# A Minibinder for Pathogenicity Locus, Mutation by Mutation

Let's begin with the surface our binder covers. The target is a protein annotated as Pathogenicity locus, or possibly one domain of it. The site brings together a glycine-rich loop running into a helix, a patch formed by a cysteine and a glutamine, and neighbouring tryptophans with charged residues around them.

Here is the target: MGELQKIPGVGKATEKSLIMLGYTTIKSLKDANPAQMYEKECLMRGQHIDRCQLYVYRCAVYFASTENPEPEKLKWWYWKD

And here is our starting design, a minibinder of 91 residues: GPYRSLYGEEITEKTEAEAQSIVEEGRREGLKSRRVKRRLIRAERRGDVKLLRRTIEVLKEKYGVPLALPDQSAKELAEYILDQIEEINAQ

Structure prediction before any mutation:
Amino acid sequence: MGELQKIPGVGKATEKSLIMLGYTTIKSLKDANPAQMYEKECLMRGQHIDRCQLYVYRCAVYFASTENPEPEKLKWWYWKD
Amino acid sequence: GPYRSLYGEEITEKTEAEAQSIVEEGRREGLKSRRVKRRLIRAERRGDVKLLRRTIEVLKEKYGVPLALPDQSAKELAEYILDQIEEINAQ
Repeated sequence: MGELQKIPGVGKATEKSLIMLGYTTIKSLKDANPAQMYEKECLMRGQHIDRCQLYVYRCAVYFASTENPEPEKLKWWYWKD
Repeated sequence: GPYRSLYGEEITEKTEAEAQSIVEEGRREGLKSRRVKRRLIRAERRGDVKLLRRTIEVLKEKYGVPLALPDQSAKELAEYILDQIEEINAQ
């Protein structure tokens, strides 16, 4: 299992998406912008991606940026609009 | 006969019946009943993502709960189900 799959909410498909966007390590996500990641992925794939992918990216950037993350914020659905 | 889920999975009659039963029990008993939580923890420990995904589909069909992404872990799916049942019961 790759390093990125250690991130809550990130399985094989989302790991592939993160690599496609240029993020290969958890550390690389610390300064990333989830909205820009989501928008870039939609453009690169040429289609609308389910908005839950944005929530997963919000959660992933929080996880990468937070030394002692709050357990409730590691649920991707916490980050829904 | 088997059904093909919204996740593109074949669902057996046993899995369908168990998913329906989990939702019915969660709605009837609420989360004070440790039985629903134990059923979901058991499914999580066995990695039964088909059951967990079908349970979410039943919640969507009956209560409009959004589907989880298909690559979520069994732990995340089980936690999502519990949180959604709690939310529905609180309405």

Every structure and every change in binding that I describe is a prediction; none comes from an experiment.

The binder meets the target with a loop and its fourth helix. Each round mutates the best design so far, which I call the parent. Mutations are always in the binder, and whenever a residue belongs to the target, I say so.

## Round 1

We start with Glu79 to Val. This glutamate sits in the fourth helix and rests against the target's Trp77.

The mutation is predicted to diminish binding, so we keep the starting design. The variant cannot be placed reliably on the target. Perhaps valine is too short to reach the tryptophan, and its branched side chain also suits a helix less well.

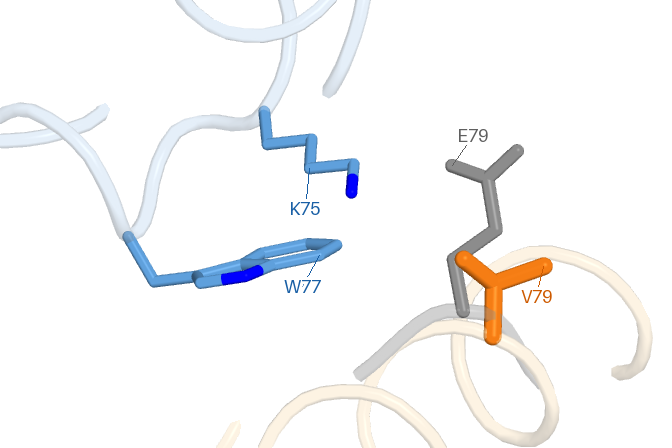
Glu79 to Val beside target Lys75 and Trp77, with the old side chain gray, the new one orange and target residues blue. In every panel, a dashed line is a polar contact in that particular model; the text follows the consensus of the predictions, so the two can differ.

## Round 2

Next come Leu69 to Phe and Tyr80 to Val. The loop leucine lies against target Cys52 and Gln53, while the tyrosine, in the fourth helix, meets target Trp76 and Trp77.

The calculation strongly disfavors the pair, and no dependable binding geometry emerges. Phenylalanine may crowd its patch, or valine may leave the tryptophans uncovered; we cannot separate the two.

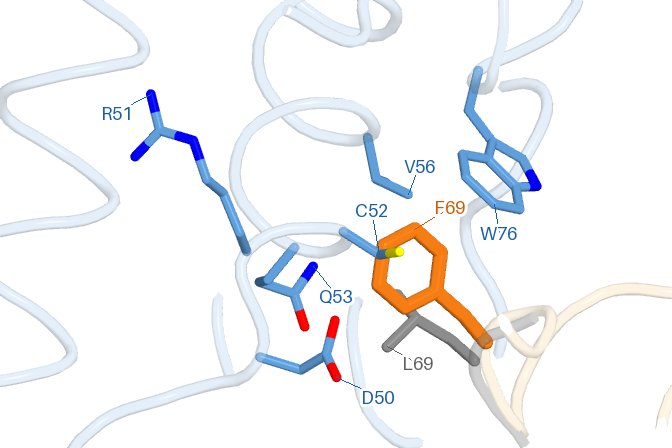
Leu69 to Phe, overlaid on the parent's pose, near target Cys52, Gln53 and Val56.

## Round 3

Now Asp71 to Leu accompanies Tyr80 to Val. Tyr80 covers the target's tryptophans. Asp71, in the loop, hydrogen bonds to the backbone of target Gly11, Ala13 and Thr14, and to that threonine's side chain.

This variant is expected to be a much weaker binder. Its placement is uncertain, but consider the chemistry: the start of a helix exposes backbone NH groups, which aspartate can cap and leucine cannot. Losing the tyrosine may contribute too.

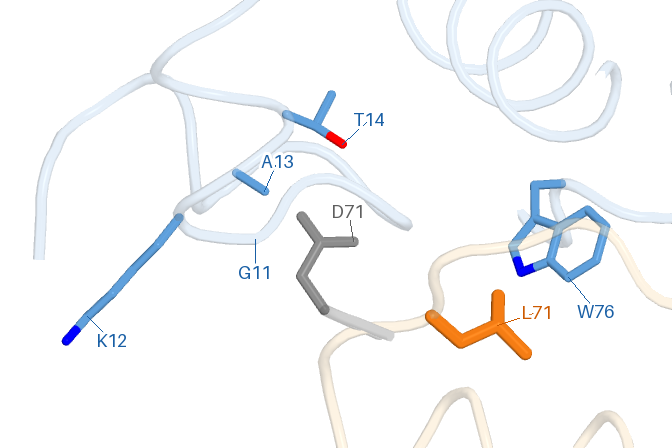
Asp71 to Leu, superimposed on the parent's pose, with target Gly11 through Thr14.

## Round 4

Take Ala17 to Glu together with Ala68 to Pro. Ala17, in the first helix, has no lasting contact with the target, and Ala68, in the loop, just grazes target Trp76.

Together they are predicted to boost binding, and this design becomes the parent. Pro68 now sits against that tryptophan, while Glu17 stays out of the interface. Proline plausibly adds nonpolar surface and stiffens the loop, though neither mutation is tested alone.

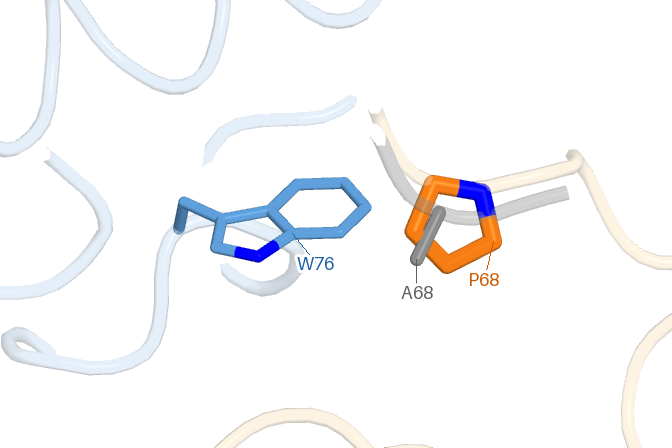
Ala68 to Pro beside target Trp76.

## Round 5

Here we try Asp83 to Thr, in the fourth helix. The aspartate forms a salt bridge with target Lys75 and a hydrogen bond to target Trp77, but it also lies near the like charge of target Glu72.

Binding is predicted to diminish sharply, and the complex is no longer well defined. I infer that the aspartate's attractions outweigh the repulsion, and neutral threonine cannot replace a salt bridge.

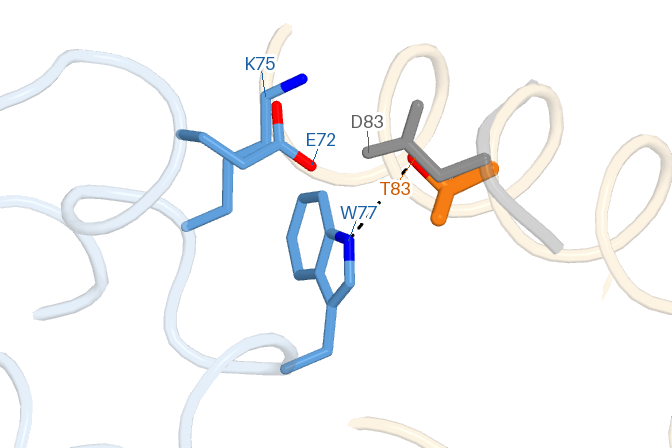
Asp83 to Thr among target Glu72, Lys75 and Trp77.

## Round 6

This round pairs Asp71 to Glu with Gln84 to Lys. In this parent, Asp71 hydrogen bonds to the backbone of target Ala13 and Thr14. Gln84, in the fourth helix, only brushes target Trp77 and Lys80.

The pair is heavily disfavored by the calculation, with no trustworthy arrangement to inspect. Glutamate keeps the charge but may be too long for the backbone site, and the new lysine may repel the target's Lys80.

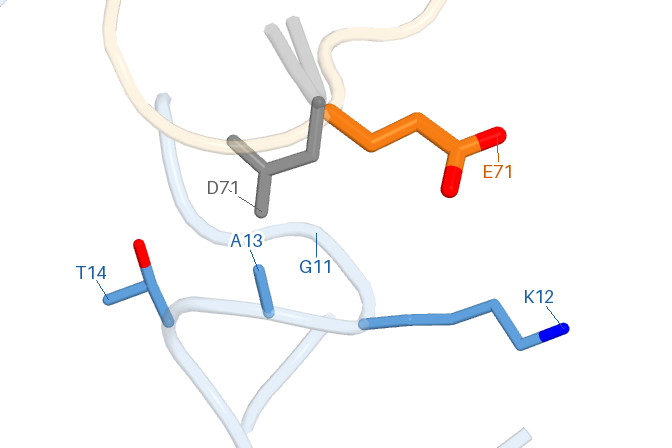
Asp71 to Glu next to target Gly11, Lys12, Ala13 and Thr14.

## Round 7

Consider Leu69 to Phe with Glu87 to Lys. Leu69 contacts target Cys52 and Gln53, and Glu87, late in the fourth helix, makes a salt bridge with target Lys80.

We get what is expected to be a far weaker binder, whose position on the target is unresolved. Reversing the charge could turn attraction into repulsion. Phenylalanine is also a suspect, having now appeared in two disfavored pairs.

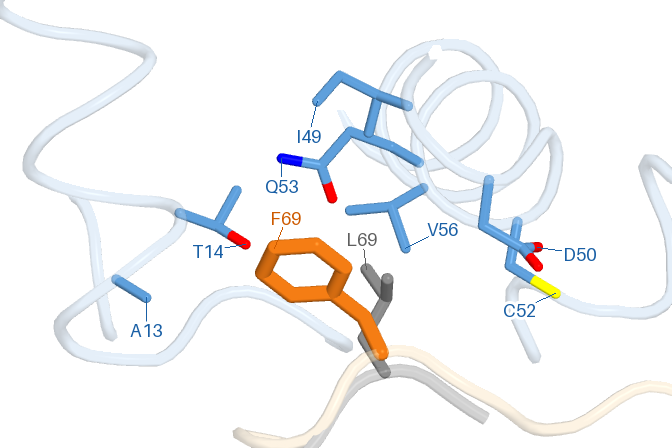
Leu69 to Phe with nearby target residues, including Cys52, Gln53 and Val56.

## Round 8

What about Tyr80 to Asp, on its own? The tyrosine lies against both Trp76 and Trp77 of the target.

This is predicted to diminish binding greatly. The new contacts cannot be read with confidence, but a small, charged side chain is probably a poor substitute for a broad aromatic ring against tryptophans.

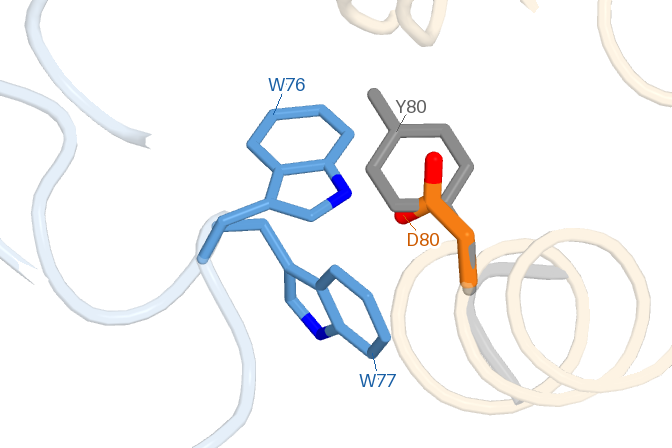
Tyr80 to Asp, laid over the parent's pose, beside target Trp76 and Trp77.

## Round 9

Back in the loop, we have Pro68 to Gly and Gln72 to Val. Both old residues touch target Trp76, and the glutamine hydrogen bonds to that tryptophan and to the backbone of target Gly9.

The calculation disfavors this by a wide margin and settles on no clear complex. Valine's side chain cannot make those hydrogen bonds, and glycine may loosen the loop; either could be responsible.

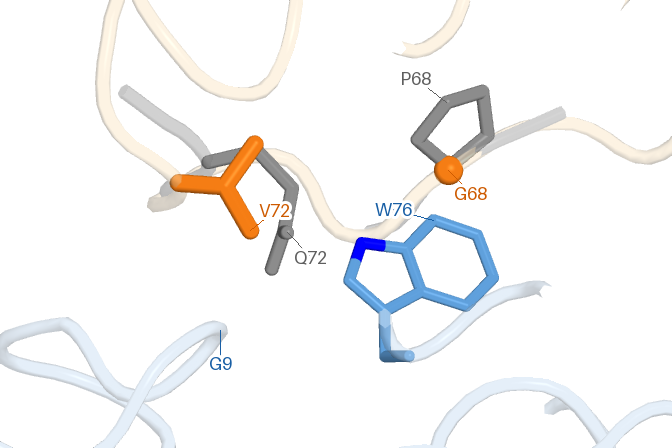
Gln72 to Val and Pro68 to Gly near target Gly9 and Trp76.

## Round 10

Both mutations here fall in the fourth helix: Ala78 to Arg and Gln84 to Met. Ala78 has no regular partner on the target, and Gln84 skims target Trp77 and Lys80.

The result is expected to be a stronger binder, so we carry both forward. Met84 lies against that tryptophan and lysine, while Arg78 makes no persistent contact. Methionine's flexible, nonpolar chain likely suits the ring and the lysine's hydrocarbon stem, although arginine could help indirectly.

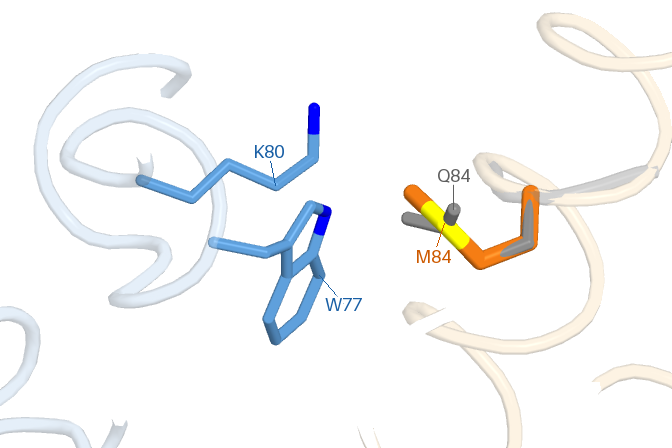
Gln84 to Met alongside target Trp77 and Lys80.

## Round 11

Now we make Asp71 to Tyr alone. The aspartate nestles against target Gly11 and Ala13, hydrogen bonding to their backbone and to that of target Thr14.

This single mutation is predicted to diminish binding severely, and it leaves the docking uncertain. Here the effect belongs to position 71, which suggests that the start of the target's helix needs a compact hydrogen bond acceptor.

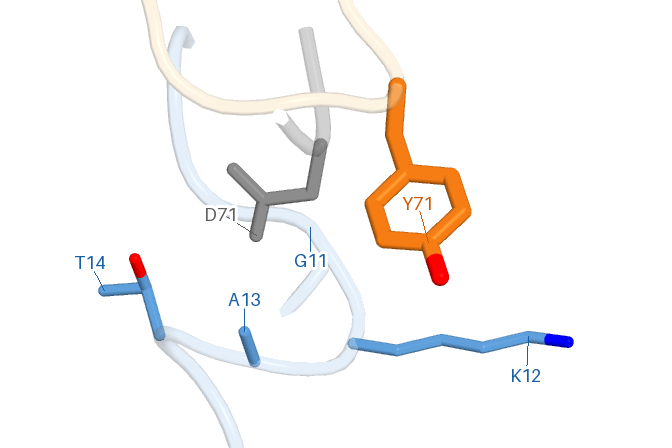
Asp71 to Tyr beside target Gly11 through Thr14.

## Round 12

Asp71 to Tyr returns, this time with Pro68 to Ile. The proline leans on target Trp76, and the aspartate holds the target's backbone at Gly11, Ala13 and Thr14.

The combination is strongly disfavored by the calculation, without a convincing bound structure. Since the tyrosine alone is enough for a large predicted loss, we learn little about isoleucine except that it provides no rescue.

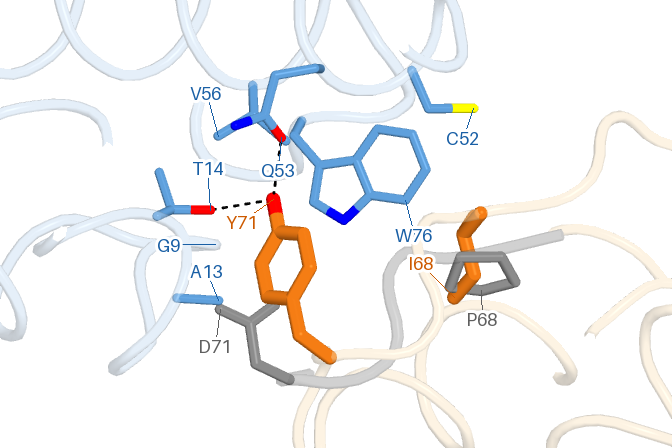
Asp71 to Tyr and Pro68 to Ile, with target residues including Ala13, Thr14 and Trp76.

## Round 13

Next are Asp71 to Gly and Asp83 to Asn. The first aspartate caps the target's helix, and the second engages target Lys75 and Trp77.

A much weaker binder is expected, and its contacts remain undetermined. Glycine has no side chain to offer the target's backbone. Asparagine keeps roughly the shape of aspartate but gives up the charge for the salt bridge. Both losses may matter.

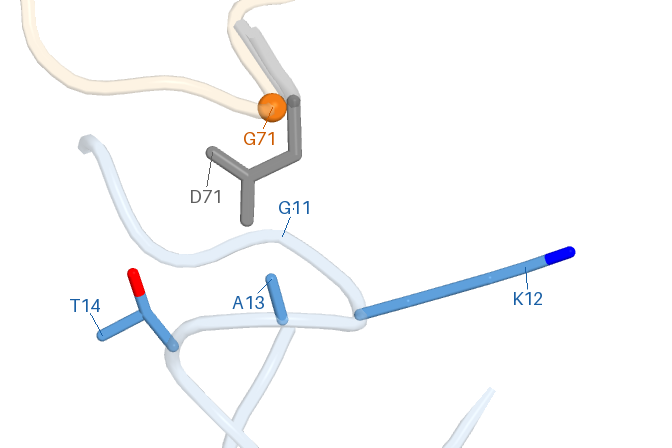
Asp71 to Gly, placed on the parent's pose, near target Gly11, Ala13 and Thr14.

## Round 14

We turn to Glu76 to Met, in the fourth helix. The glutamate makes a hydrogen bond to the backbone of target Gly9.

The mutation is predicted to boost binding greatly, giving us a new parent. Met76 fits against target Pro8 and Trp77, and the binder's Gln72 now also rests against target Gly9. Covering those nonpolar rings is apparently worth more than the lost hydrogen bond, perhaps because a charged glutamate is costly to pull out of water here.

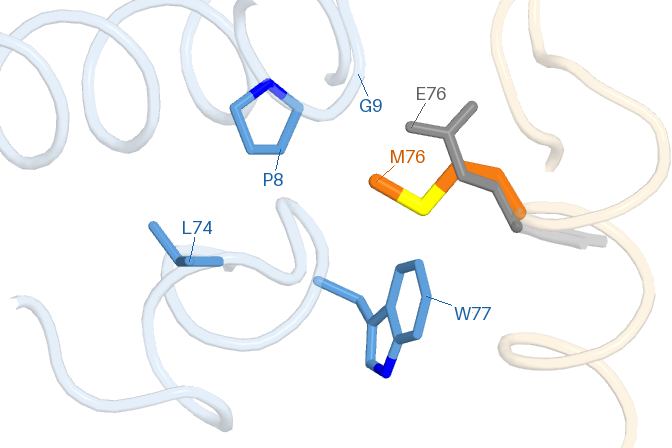
Glu76 to Met among target Pro8, Gly9, Leu74 and Trp77.

## Round 15

Our next mutation is Tyr80 to Leu, again replacing the ring that contacts target Trp76 and Trp77.

The calculation disfavors it heavily and offers no secure placement. Leucine is hydrophobic, yet it shares the fate of aspartate at this position. Greasiness alone seems insufficient; the size and flat face of tyrosine probably matter.

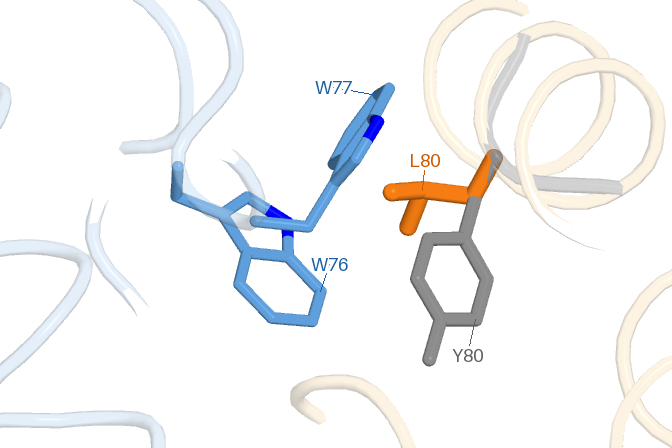
Tyr80 to Leu, overlaid on the parent's pose, with target Trp76 and Trp77.

## Round 16

In the loop, we combine Leu67 to Val with Gln72 to Phe. Leu67 lightly touches target Asp50 and Cys52, while Gln72 links target Gly9 and Trp76 through hydrogen bonds.

Binding is predicted to diminish steeply, and no reliable model of the complex results. An aromatic ring beside a tryptophan sounds attractive, but it cannot supply glutamine's hydrogen bonds. That is a plausible cause, though valine may share the blame.

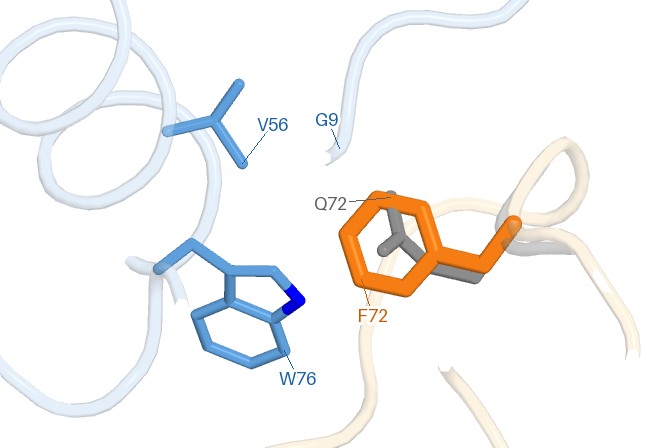
Gln72 to Phe near target Gly9, Val56 and Trp76.

## Round 17

Now take Gln72 to Glu and Tyr80 to His. The glutamine hydrogen bonds to target Gly9 and Trp76, and the tyrosine spans the target's tryptophan pair.

This design is expected to be a far weaker binder, with its bound orientation in doubt. Charged glutamate cannot donate a hydrogen bond as glutamine does, and histidine is smaller and more polar than tyrosine. Either difference might explain the result.

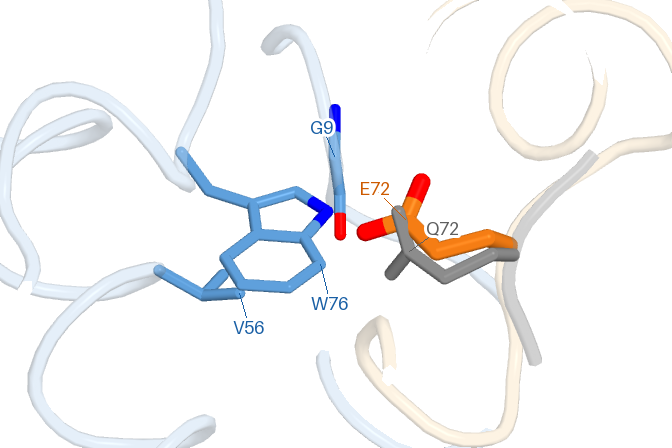
Gln72 to Glu, superimposed on the parent's pose, beside target Gly9, Val56 and Trp76.

## Round 18

Here the mutation is Leu67 to His. This loop leucine makes only glancing contact with target Asp50 and Cys52.

It is disfavored by the calculation, and the parent stays. Histidine grazes the same residues, so the contacts do not explain the difference.

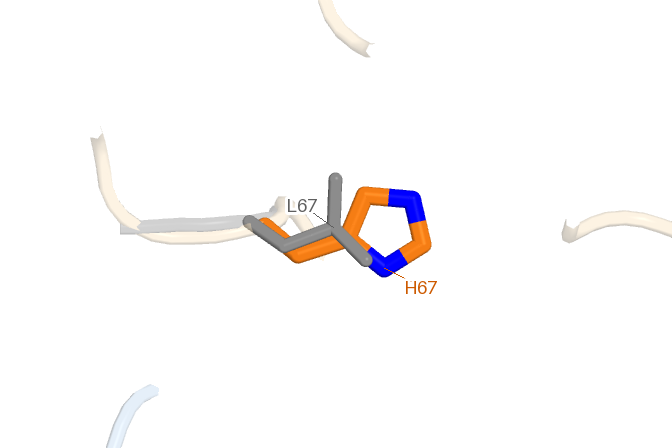
Leu67 to His, with no target residue near enough to be drawn.

## What this target wants from a binder

The best design is the one from round 14, which is expected to be a much stronger binder than our starting point. It carries Ala17 to Glu, Ala68 to Pro, Glu76 to Met, Ala78 to Arg and Gln84 to Met.

Here is its sequence: GPYRSLYGEEITEKTEEEAQSIVEEGRREGLKSRRVKRRLIRAERRGDVKLLRRTIEVLKEKYGVPLPLPDQSAKMLREYILDMIEEINAQ

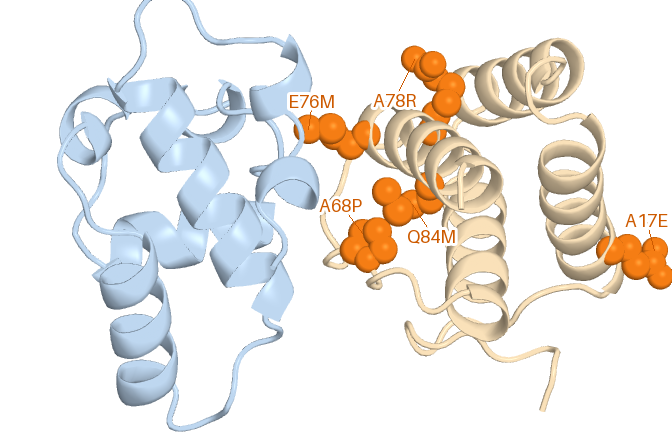
The whole final complex, with the target pale blue, the binder pale orange and side chains that differ from the start as orange spheres.

So what do the predictions favor? In the binder's loop, they favor precise polar chemistry: a short carboxylate at 71 for the target's backbone at Gly11, Ala13 and Thr14, and glutamine's amide at 72 for target Gly9 and Trp76. Beside them, Pro68 meets target Trp76, and Leu69 covers target Cys52 and Gln53. Remember that our evidence at 68, 69 and 72 comes only from paired mutations.

Along the fourth helix, they favor covering the target's tryptophans. That means a large aromatic ring at 80, a flexible nonpolar methionine at 76 and probably another at 84, and glutamate rather than valine at 79. Acidic residues at 83 and 87 complete the interface by pairing with target Lys75 and Lys80.

Finally, the predictions argue against resizing Asp71, shrinking Tyr80, putting histidine at 67, or giving up the salt bridges or Gln72's hydrogen bonds. They favor a binder that keeps those polar anchors and adds nonpolar contact around the target's Pro8, Trp76 and Trp77.